# How Do You Grip a Greasy Groove Lined with Arginines? A Binder for a TfoX C-Terminal Domain

The target is a TfoX C-terminal domain-containing protein from Betaproteobacteria. Its binding site poses a mixed chemical problem. Val21, Trp25, Ala63, Trp73 and Ala77 offer nonpolar surface, which rewards greasy side chains. Arg74 and Arg78 carry positive charge, which calls for acids. Asn57 and Asn59 sit in a polar loop that can hydrogen-bond. A good binder has to satisfy all three without putting the wrong chemistry in the wrong place.

Target sequence: MGQAESLSGSELATLSGIGPVTAAWLRQAGVADAVALRRAGSVNAYLRCLQAGHPENLNLLWALEGALTGKDWREVARIERERLLFALDDLKRHGTA

The starting binder is an 81-residue minibinder made mostly of helices.

Starting binder sequence: LEKLFKELVEAVERGASEEEINKKVEAFLKALAESDSPADRKLAAKMRKDLAEMKKEEAEEGIEWAPAMYIIMNYGKYASQ

Predicted starting complex, target first:
């Protein structure tokens, strides 16, 4: 049981576009593994990083969405930008209910 | 090279000025391009190309890019292997 928890951080770093640095930022924000990231979604996980002290940087949001969907994060920024920004703005206004 | 990467990450984490971050980005890219490792040099060429495309996209489409975040995400994964 404890062995699964000791491996959870490295599981984030196995996702496309997520390395050890980004995995540490996610863990500091309370997103401990890939299961937690998928459950939260890119927008919520990004907002949690901001709440934990990460400076605003939409490139992080693109990378998180890319990791979850298997898309290149630059493609995410070109194609999914408006959808993600709308969701982010909506989440900020409603306070995650 | 690892020192320069760590310095870039720390600057991003503390929200350093754009000027400071850009200087560290250039120092990192120069060091990567001058590496003794052919793989490092190939990565540097790819990063330079991607960043040039990203700058063009910023000018034409209004997409705001952070070169430091690009490096952190791509080099961090590359180096962890």
């Amino acid at each position: 049981m404890g062995q699964a928890e000791s491996l959870s951080g490295s599981e984030l770093a196995t996702l496309s576009g997520i390395g050890p640095v980004t995995a540490a930022w996610l863990r500091q924000a309370g997103v401990a593994d890939a299961v937690a990231l998928r459950r939260a979604g890119s927008v919520n996980a990004y907002l949690r990083c901001l709440q934990a002290g990460h400076p605003e940087n939409l490139n992080l949001l693109w990378a998180l969405e890319g990791a979850l969907t298997g898309k290149d994060w630059r493609e995410v920024a070109r194609i999914e930008r408006e959808r993600l920004l709308f969701a982010l703005d909506d989440l900020k206004r409603h306070g995650t209910a | 090279l690892e020192k320069l990467f760590k310095e870039l990450v720390e600057a991003v984490e503390r929200g350093a000025s754009e000027e400071e971050i850009n200087k560290k980005v250039e120092a990192f890219l120069k060091a990567l391009a001058e590496s003794d490792s052919p793989a490092d040099r190939k990565l540097a060429a790819k990063m330079r190309k991607d960043l040039a495309e990203m700058k063009k996209e910023e000018a034409e489409e209004g997409i705001e890019w952070a070169p430091a975040m690009y490096i952190i995400m791509n080099y961090g994964k590359y180096a962890s292997q």

Structures and outcomes alike are computed, not measured: each effect comes from comparing the modelled interface of a variant with that of its parent. In each round, substitutions are made in the parent sequence, the best design so far. A variant predicted to be better becomes the new parent; otherwise the parent stays. Try to answer each question before reading on.

## Ala66 to Asp and Lys77 to Ile

Do Ala66 to Asp, in a binder loop, and Lys77 to Ile, in helix 4, hurt the binder's binding? No, the pair is predicted to help, and both carry forward. Ala66 has only a backbone hydrogen bond to target Asn59. Asp66 keeps it, adds a hydrogen bond to Asn57 and packs against Asn59. Lys77 gives up side-chain hydrogen bonds to the backbone of Ala13, Leu15 and Ile18, while Ile77 packs on Gly17 and Ile18. The polar gain at 66 may contribute, but the two effects aren't separated.

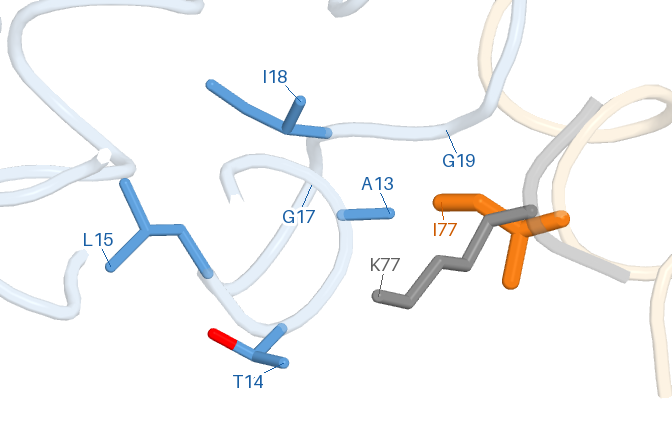
Lys77 to Ile, with the old side chain gray, the new one orange, and target residues Ala13 to Leu15 and Gly17 to Gly19 blue. In every panel, a dashed line is a polar contact in that particular model; the text follows the consensus of the predictions, so the two can differ.

## Glu13 to Arg, Glu64 to His and Met73 to Leu

Is the variant with Glu13 to Arg (helix 1), Glu64 to His (loop) and Met73 to Leu (helix 4) a stronger binder than the parent sequence? Yes, it is predicted to be stronger, and it becomes the parent. Glu13 hydrogen-bonds to and packs on target Trp25. Arg13 still packs there, reaches Gly53 and His54, and hydrogen-bonds to Gln28 and the backbone of Ala52 and Gly53. Residue 64 hardly meets Asn59 either way, and Leu73 keeps Met73's packing on Ala63 and Trp73. Arginine's longer reach is a plausible reason, though the round doesn't isolate it.

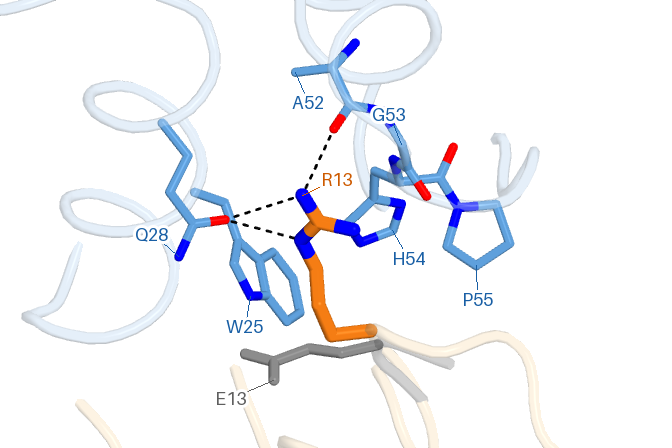
Glu13 to Arg, shown with target residues Trp25, Gln28, Ala52, Gly53, His54 and Pro55.

## Asp66 to Glu and Leu73 to Gln

Is a variant with Asp66 to Glu and Leu73 to Gln worth synthesizing if the goal is tighter binding? Probably not: it is predicted to bind far worse, so the parent stays. Asp66 hydrogen-bonds to Asn57 and Asn59, and Leu73 packs on Ala63 and Trp73. With both replaced, the model can't place the binder with confidence, so there are no new contacts to read. Polar glutamine probably suits that nonpolar patch poorly, but the longer acid at 66 may share the blame.

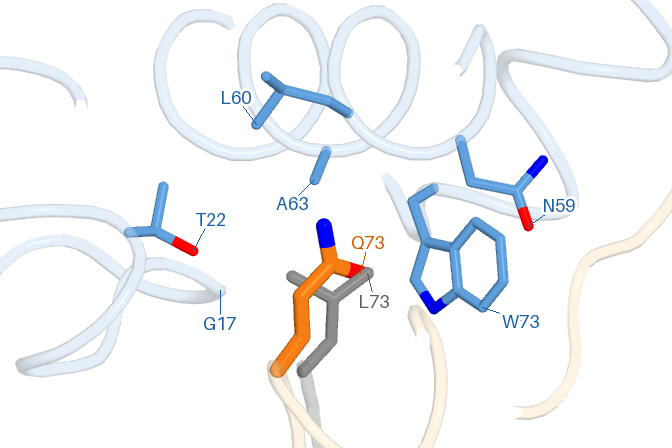
Leu73 to Gln, shown with target residues Gly17, Thr22, Asn59, Leu60, Ala63 and Trp73.

## Ala27 to Glu, Glu61 to Leu, Trp65 to Val and Ile77 to Arg

Do Ala27 to Glu, Glu61 to Leu, Trp65 to Val and Ile77 to Arg, made together, hurt binding? Yes, the predicted loss is large, and none is kept. In the parent, Ala27 and Glu61 have no steady contact with the target. Trp65, in the loop, packs on Trp73, Arg74 and Ala77, and Ile77 packs on Gly17 and Ile18. The variant gives no trustworthy placement. Shrinking the large residue at 65 is one likely factor, but four changes at once leave the cause open.

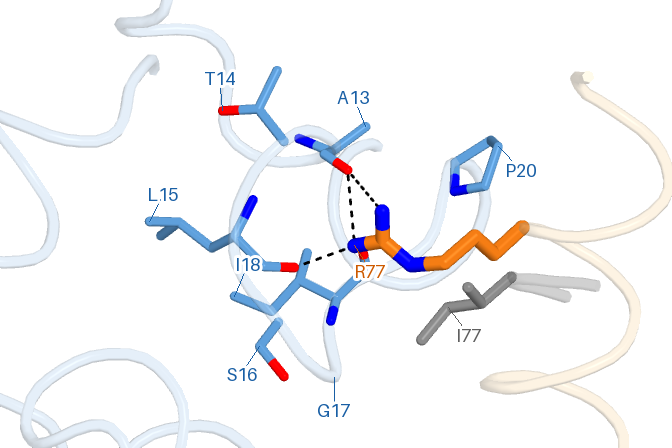
Ile77 to Arg, shown with target residues Ala13 to Ile18 and Pro20.

## Met54 to Val and Glu57 to Ala

Is the variant with Met54 to Val and Glu57 to Ala, both in helix 3, stronger than the parent sequence? No, it is predicted to be weaker, and the parent stays. Val54 still packs on target Arg74, as Met54 does. Ala57, however, can't form Glu57's salt bridge with Arg78, and Val12 of the binder also loses its packing on Trp25. The missing charge pair is the likeliest reason, though the shorter side chain at 54 isn't ruled out.

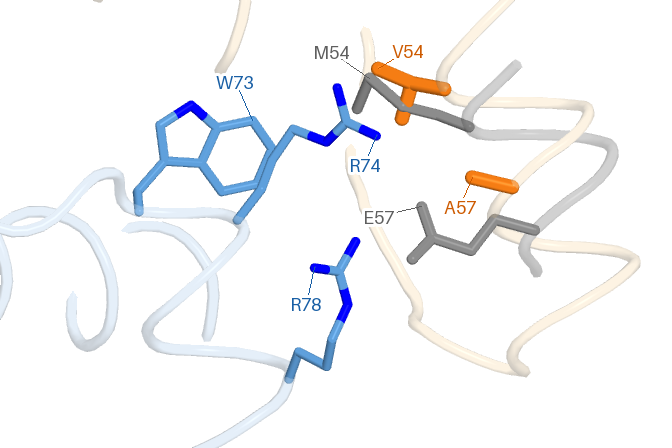
Met54 to Val and Glu57 to Ala, shown with target residues Trp73, Arg74 and Arg78.

## Trp65 to Tyr and Leu73 to His

Is a variant with Trp65 to Tyr and Leu73 to His worth making for tighter binding? Probably not; it is expected to bind worse, and the parent is retained. Tyr65 still packs on Trp73 and Arg74 and gains a hydrogen bond to Arg74's backbone, but it loses Trp65's contact with Ala77. His73 gains a hydrogen bond to Thr22 and keeps Ala63, but gives up Leu73's packing on Trp73. The new polar contacts may not repay the nonpolar packing they replace.

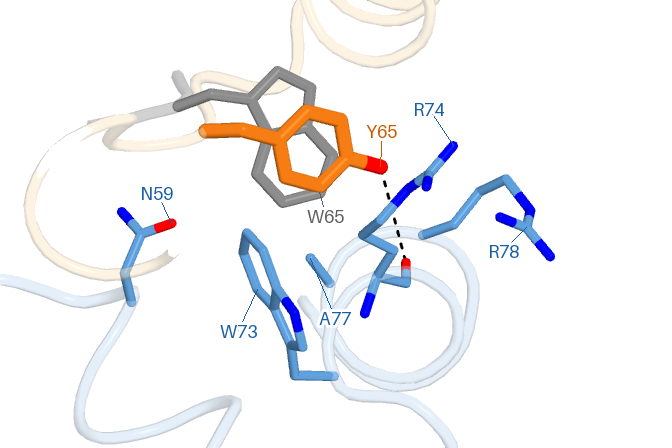
Trp65 to Tyr, shown with target residues Asn59, Trp73, Arg74, Ala77 and Arg78.

## Trp65 to Leu and Met69 to Leu

Does putting leucine at both Trp65 and Met69 hurt the binder's binding? No, predicted binding is essentially unchanged, so the parent stays. Leu65 keeps only the Trp73 part of Trp65's packing, and Leu69 keeps Trp25, Asn59 and Leu60 but loses Asn57. Elsewhere, binder Glu53 and Glu57 form salt bridges with Arg74, Glu57 leaves Arg78, and Ile63 packs on Arg81. These gains may offset the lost packing.

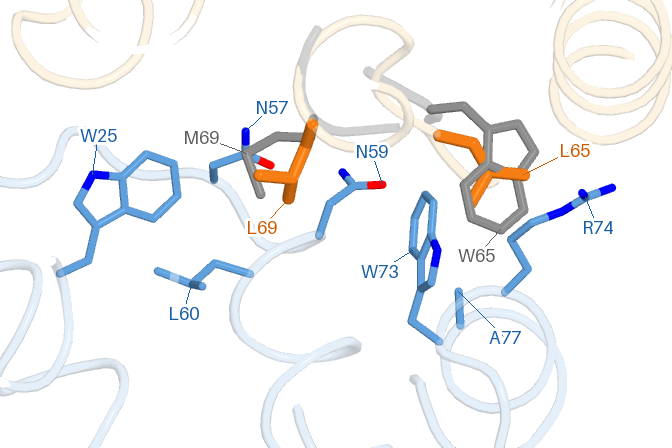
Trp65 to Leu and Met69 to Leu, shown with target residues Trp25, Asn57, Asn59, Leu60, Trp73, Arg74 and Ala77.

## Val12 to Ala

Is the variant with Val12 to Ala, in helix 1, a stronger binder than the parent sequence? Yes, it is predicted to be stronger, and Ala12 carries forward. As the only substitution, it owns the effect. Yet Val12 packs on target Trp25, while the smaller Ala12 only grazes Pro55. The contacts don't explain the improvement.

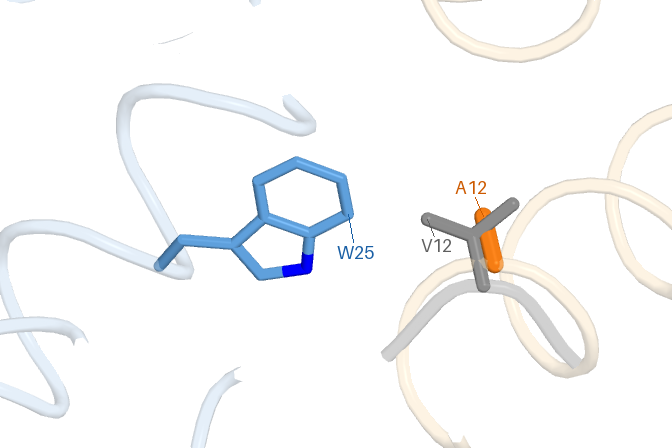
Val12 to Ala, shown with target residue Trp25.

## Arg13 to Pro and Asp66 to Ser

Is a variant with Arg13 to Pro and Asp66 to Ser worth synthesizing? Probably not; the prediction is weaker binding, and the parent stays. Arg13 packs on Trp25 and His54 and hydrogen-bonds to Gln28, whereas Pro13 packs only on Pro55. Ser66 keeps Asp66's hydrogen bonds to Asn57 and Asn59. Met69 trades Leu60 for Asn57. Proline generally fits poorly inside a helix, which may account for the drop, though Ser66 can't be cleared.

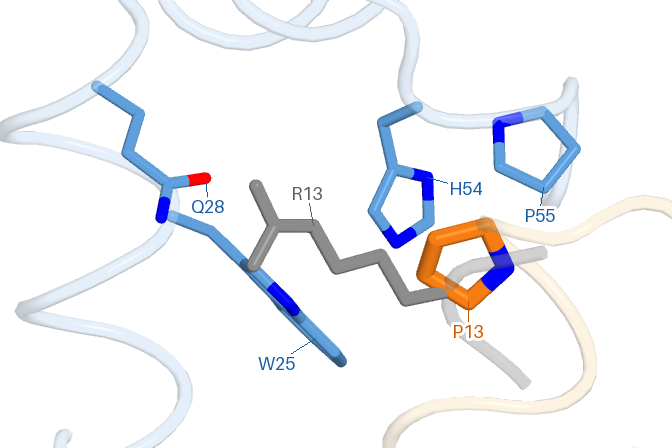
Arg13 to Pro, shown with target residues Trp25, Gln28, His54 and Pro55.

## Arg13 to Gln and His64 to Gln

Do Arg13 to Gln and His64 to Gln hurt binding? Yes, the pair is predicted to weaken it, and neither is kept. Gln13 packs on Trp25 and hydrogen-bonds to it, but loses Arg13's contacts with His54 and Gln28. Residue 64 keeps its backbone hydrogen bond to Asn59. The narrower reach at 13 could matter, but the contacts don't settle it.

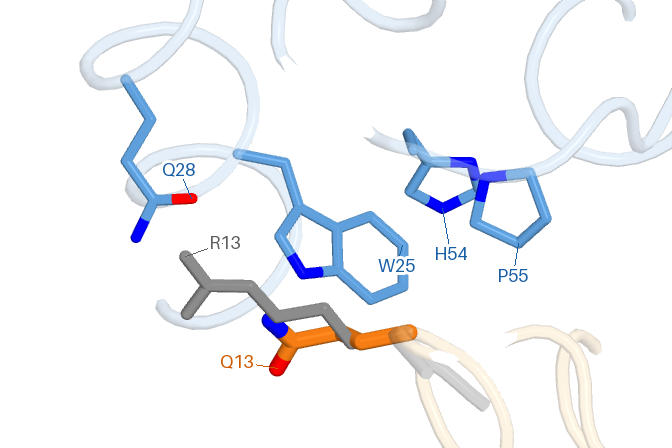
Arg13 to Gln, shown with target residues Trp25, Gln28, His54 and Pro55.

## Arg13 to Met and Glu57 to Asp

Is the variant with Arg13 to Met and Glu57 to Asp stronger than the parent sequence? No, it is predicted to be much weaker, and the parent stays. Met13 packs on Trp25, His54 and Pro55 but loses the hydrogen bond to Gln28. Asp57 keeps the salt bridge with Arg78, which Glu61 now joins. Ile63 gains Ala77, and Asp66 packs on Asn59. Asp50 loses its salt bridge with Arg74, while Lys46 no longer sits close to that like-charged residue. This mix of gains and losses doesn't explain so large a drop.

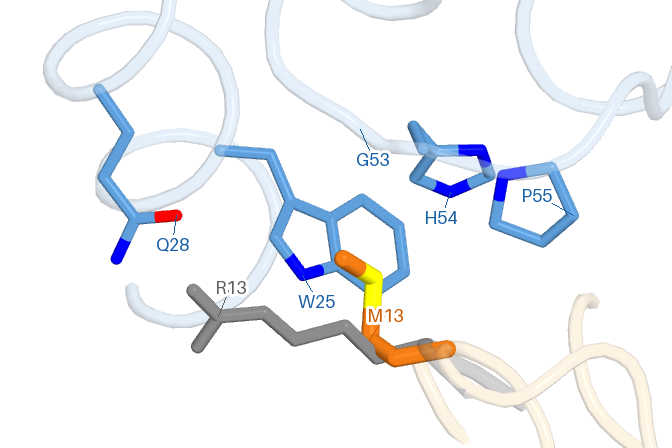
Arg13 to Met, shown with target residues Trp25, Gln28, Gly53, His54 and Pro55.

## Asp66 to Gly and Ile72 to Val

Is a variant with Asp66 to Gly and Ile72 to Val worth making? Probably not; binding is predicted to be far worse, and the parent remains. Asp66 hydrogen-bonds to Asn57, and Ile72, in helix 4, packs on Val21 and Trp25. The variant's interface can't be modelled reliably. Glycine has no side chain to replace aspartate's hydrogen bond, a likely problem, but the trimmed residue at 72 may matter too.

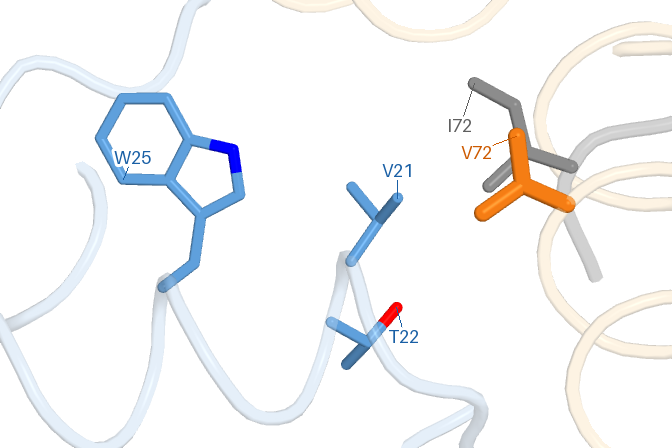
Ile72 to Val, shown with target residues Val21, Thr22 and Trp25.

## Asp50 to Tyr and Ile72 to Asp

Do Asp50 to Tyr, in helix 3, and Ile72 to Asp hurt the binder's binding? Yes, severely, according to the prediction, so both are dropped. Asp50 forms a salt bridge with Arg74, and Ile72 packs on Val21 and Trp25. Once again no dependable placement emerges. A charge set against nonpolar Val21 and Trp25 is a plausible culprit, though losing the acid at 50 may add to it.

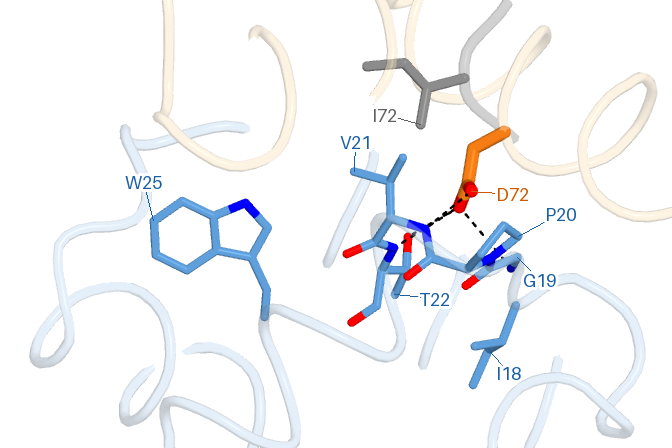
Ile72 to Asp, shown with target residues Ile18 to Thr22 and Trp25.

## Arg13 to Glu, Val25 to Ile, Trp65 to Phe and Met69 to Phe

Is the variant with Arg13 to Glu, Val25 to Ile, Trp65 to Phe and Met69 to Phe a stronger binder than the parent sequence? Yes, predicted binding improves, and all four carry forward. Glu13 again packs on and hydrogen-bonds to Trp25. Residue 25 has no steady contact. Phe65 keeps Trp65's packing and adds Arg78; Phe69 adds Ala63 and Trp73 to Met69's set. Leu73 now packs on Gly17 and Ile18, though Asp50 loses Arg74 and His64 loses Asn59. Broader aromatic packing may be the reason, but the four changes share the credit.

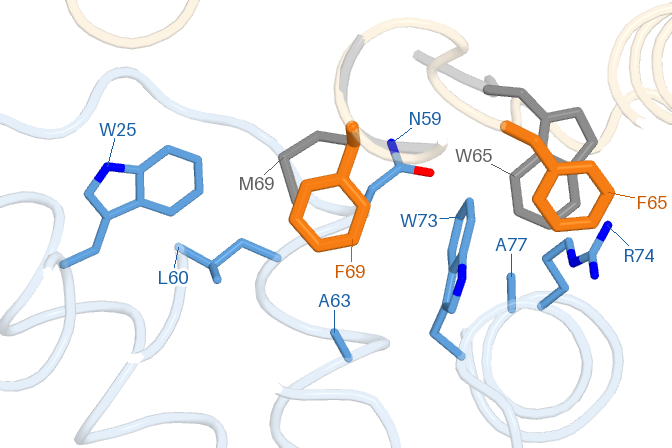
Trp65 to Phe and Met69 to Phe, shown with target residues Trp25, Asn59, Leu60, Ala63, Trp73, Arg74 and Ala77.

## Lys6 to Glu and Asp50 to Glu

Is a variant with Lys6 to Glu, in helix 1, and Asp50 to Glu worth synthesizing for tighter binding? Probably not; predicted binding looks unchanged, and the parent stays. Residue 6 has no steady target contact before or after. Asp50 has none in this parent either, while Glu50 forms a salt bridge with Arg74, perhaps because its side chain is longer. Why that contact brings no overall gain here isn't clear.

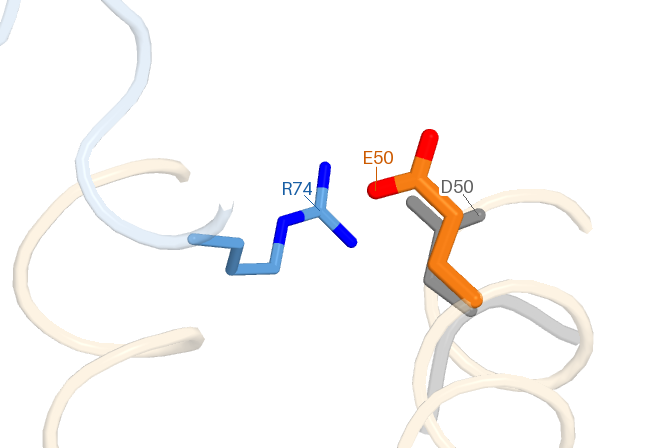
Asp50 to Glu in the variant with Lys6 to Glu, shown with target residue Arg74.

## Asp50 to Glu and Asn74 to Glu

Do Asp50 to Glu and Asn74 to Glu, in helix 4, hurt binding? No, together they are predicted to help, and both are kept. Glu50 makes the same salt bridge with Arg74 as in the previous round. Residue 74 has no steady target contact before or after. Opposite charges meeting at 50 may help, but that substitution also appears in the unchanged variant, so the contacts don't tell the whole story.

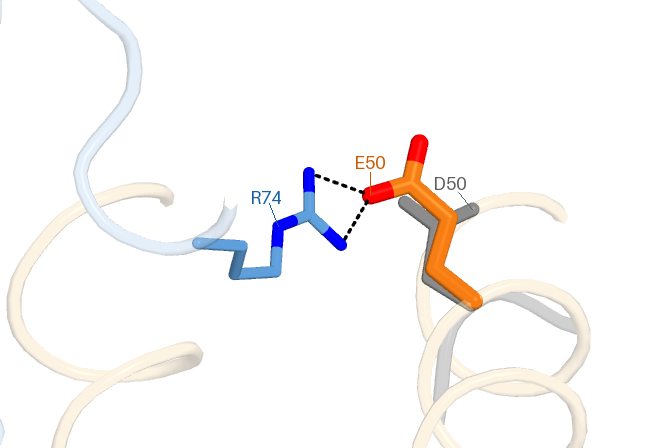
Asp50 to Glu in the variant with Asn74 to Glu, shown with target residue Arg74.

## Glu57 to Asp and Ile77 to Ser

Is the variant with Glu57 to Asp and Ile77 to Ser stronger than the parent sequence? No, it is predicted to be weaker, and the parent stays. Asp57 keeps the salt bridge with Arg78 but not Glu57's packing on it. Ile77 packs on Gly19, while Ser77 only skims Gly19 and Pro20. Glu61 gains a salt bridge with Arg78, and Leu73 gains Trp73. Serine's small, polar side chain probably offers too little nonpolar contact, though Asp57 may contribute.

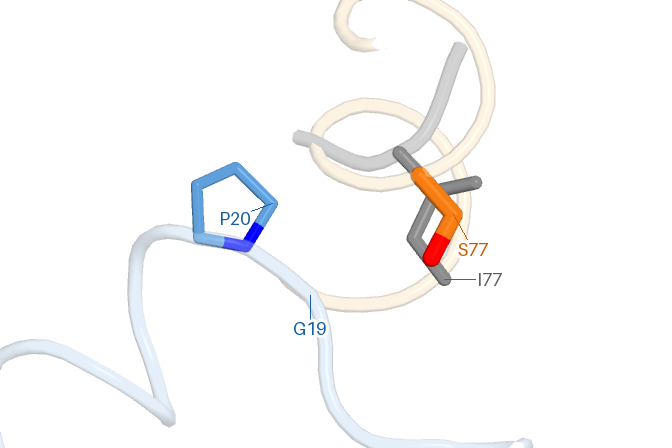
Ile77 to Ser, shown with target residues Gly19 and Pro20.

## Phe65 to Thr and Ser80 to Thr

Is a variant with Phe65 to Thr and Ser80 to Thr, at the end of helix 4, worth making? Probably not; it is predicted to bind far worse, and the parent stays. Phe65 packs on Trp73, Arg74, Ala77 and Arg78; Thr65 has no steady contact. Thr80 packs on Pro55, where Ser80 only brushes Pro20. The whole binder shifts, and Glu50 and Met54 lose Arg74 while Glu57 loses its packing on Arg78. Removing a large aromatic anchor is the likely cause.

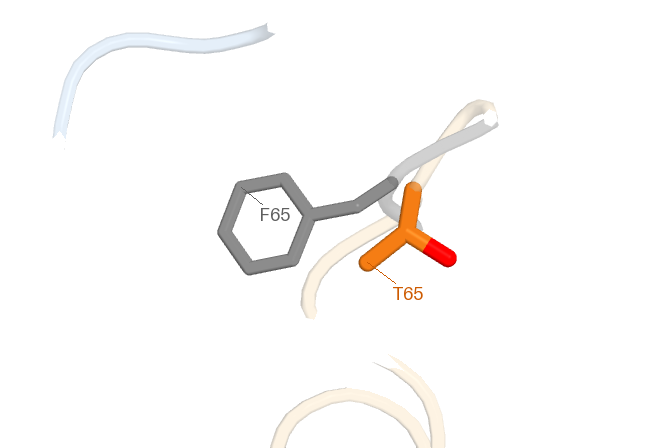
Phe65 to Thr, with the old binder laid onto the new pose and no target residue close enough to be drawn.

## Glu13 to Asp, Asp66 to Glu, Leu73 to Tyr and Ile77 to Phe

Do Glu13 to Asp, Asp66 to Glu, Leu73 to Tyr and Ile77 to Phe hurt binding? Yes, the predicted loss is large, and the parent stays. There, Glu13 holds Trp25, Asp66 hydrogen-bonds to Asn57 and Asn59, Leu73 packs on Gly17 and Ile18, and Ile77 packs on Gly19. The variant has no reliable placement. Two bulky rings may crowd the site around Gly17 to Gly19, but four changes can't be untangled.

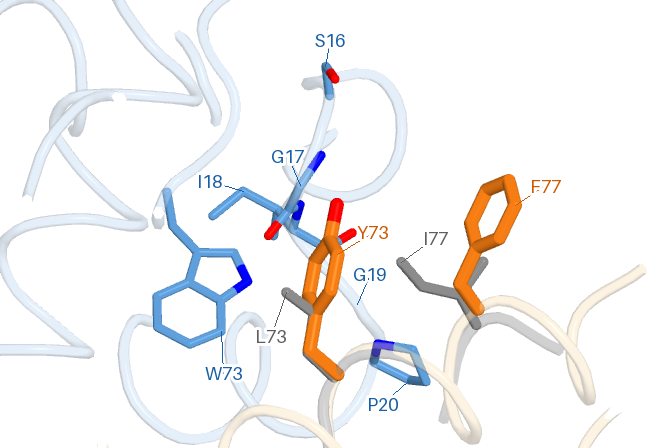
Leu73 to Tyr and Ile77 to Phe, with the variant laid onto the earlier design's pose and target residues Ser16 to Pro20 and Trp73 shown.

## The Best Design

The overall best is the parent from the round that adds Glu50 and Glu74. It is predicted to bind far better than the starting design, and its modelled interface is confident.

Final binder sequence: LEKLFKELVEAAERGASEEEINKKIEAFLKALAESDSPADRKLAAKMRKELAEMKKEEAEEGIHFDPAFYIILEYGIYASQ

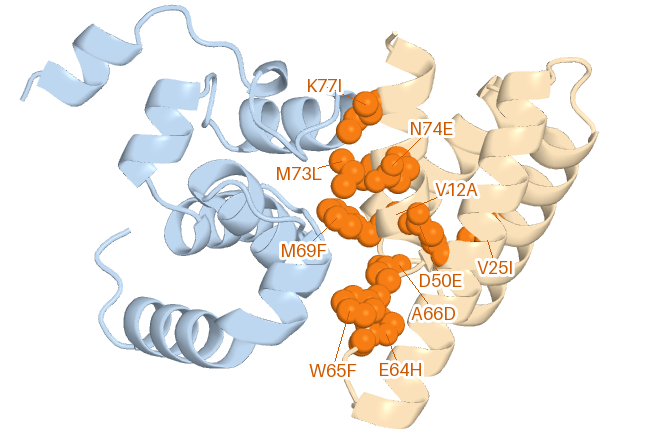
The whole final complex, with the target pale blue, the binder pale orange, and side chains that differ from the start as orange spheres.

## What Does This Target Want from a Binder?

The predictions favor large, nonpolar side chains facing Trp73 and its neighbors. Phenylalanine at 65 and 69 appears in the best design; at 65, leucine holds even in company, while valine, tyrosine and threonine all appear in weaker variants. Helix 4 seems to want medium-sized aliphatic residues: isoleucine at 72 and 77, and leucine at 73. Polar or charged replacements at these positions all fall in weaker variants, as do the aromatic ones tried at 73 and 77.

Facing the arginines, the predictions favor acids: glutamate at 50 for Arg74 and at 57 for Arg78. At 66, aspartate suits the asparagine loop, while glutamate, serine and glycine all appear in losing combinations.

Position 13 is less clear. Glutamate and arginine each appear in improved variants, while proline, glutamine, methionine and aspartate appear in weaker ones. Only alanine at 12 was tested alone, and its predicted benefit has no visible explanation. Most other lessons come from combined substitutions, so they are best treated as leads to test one at a time.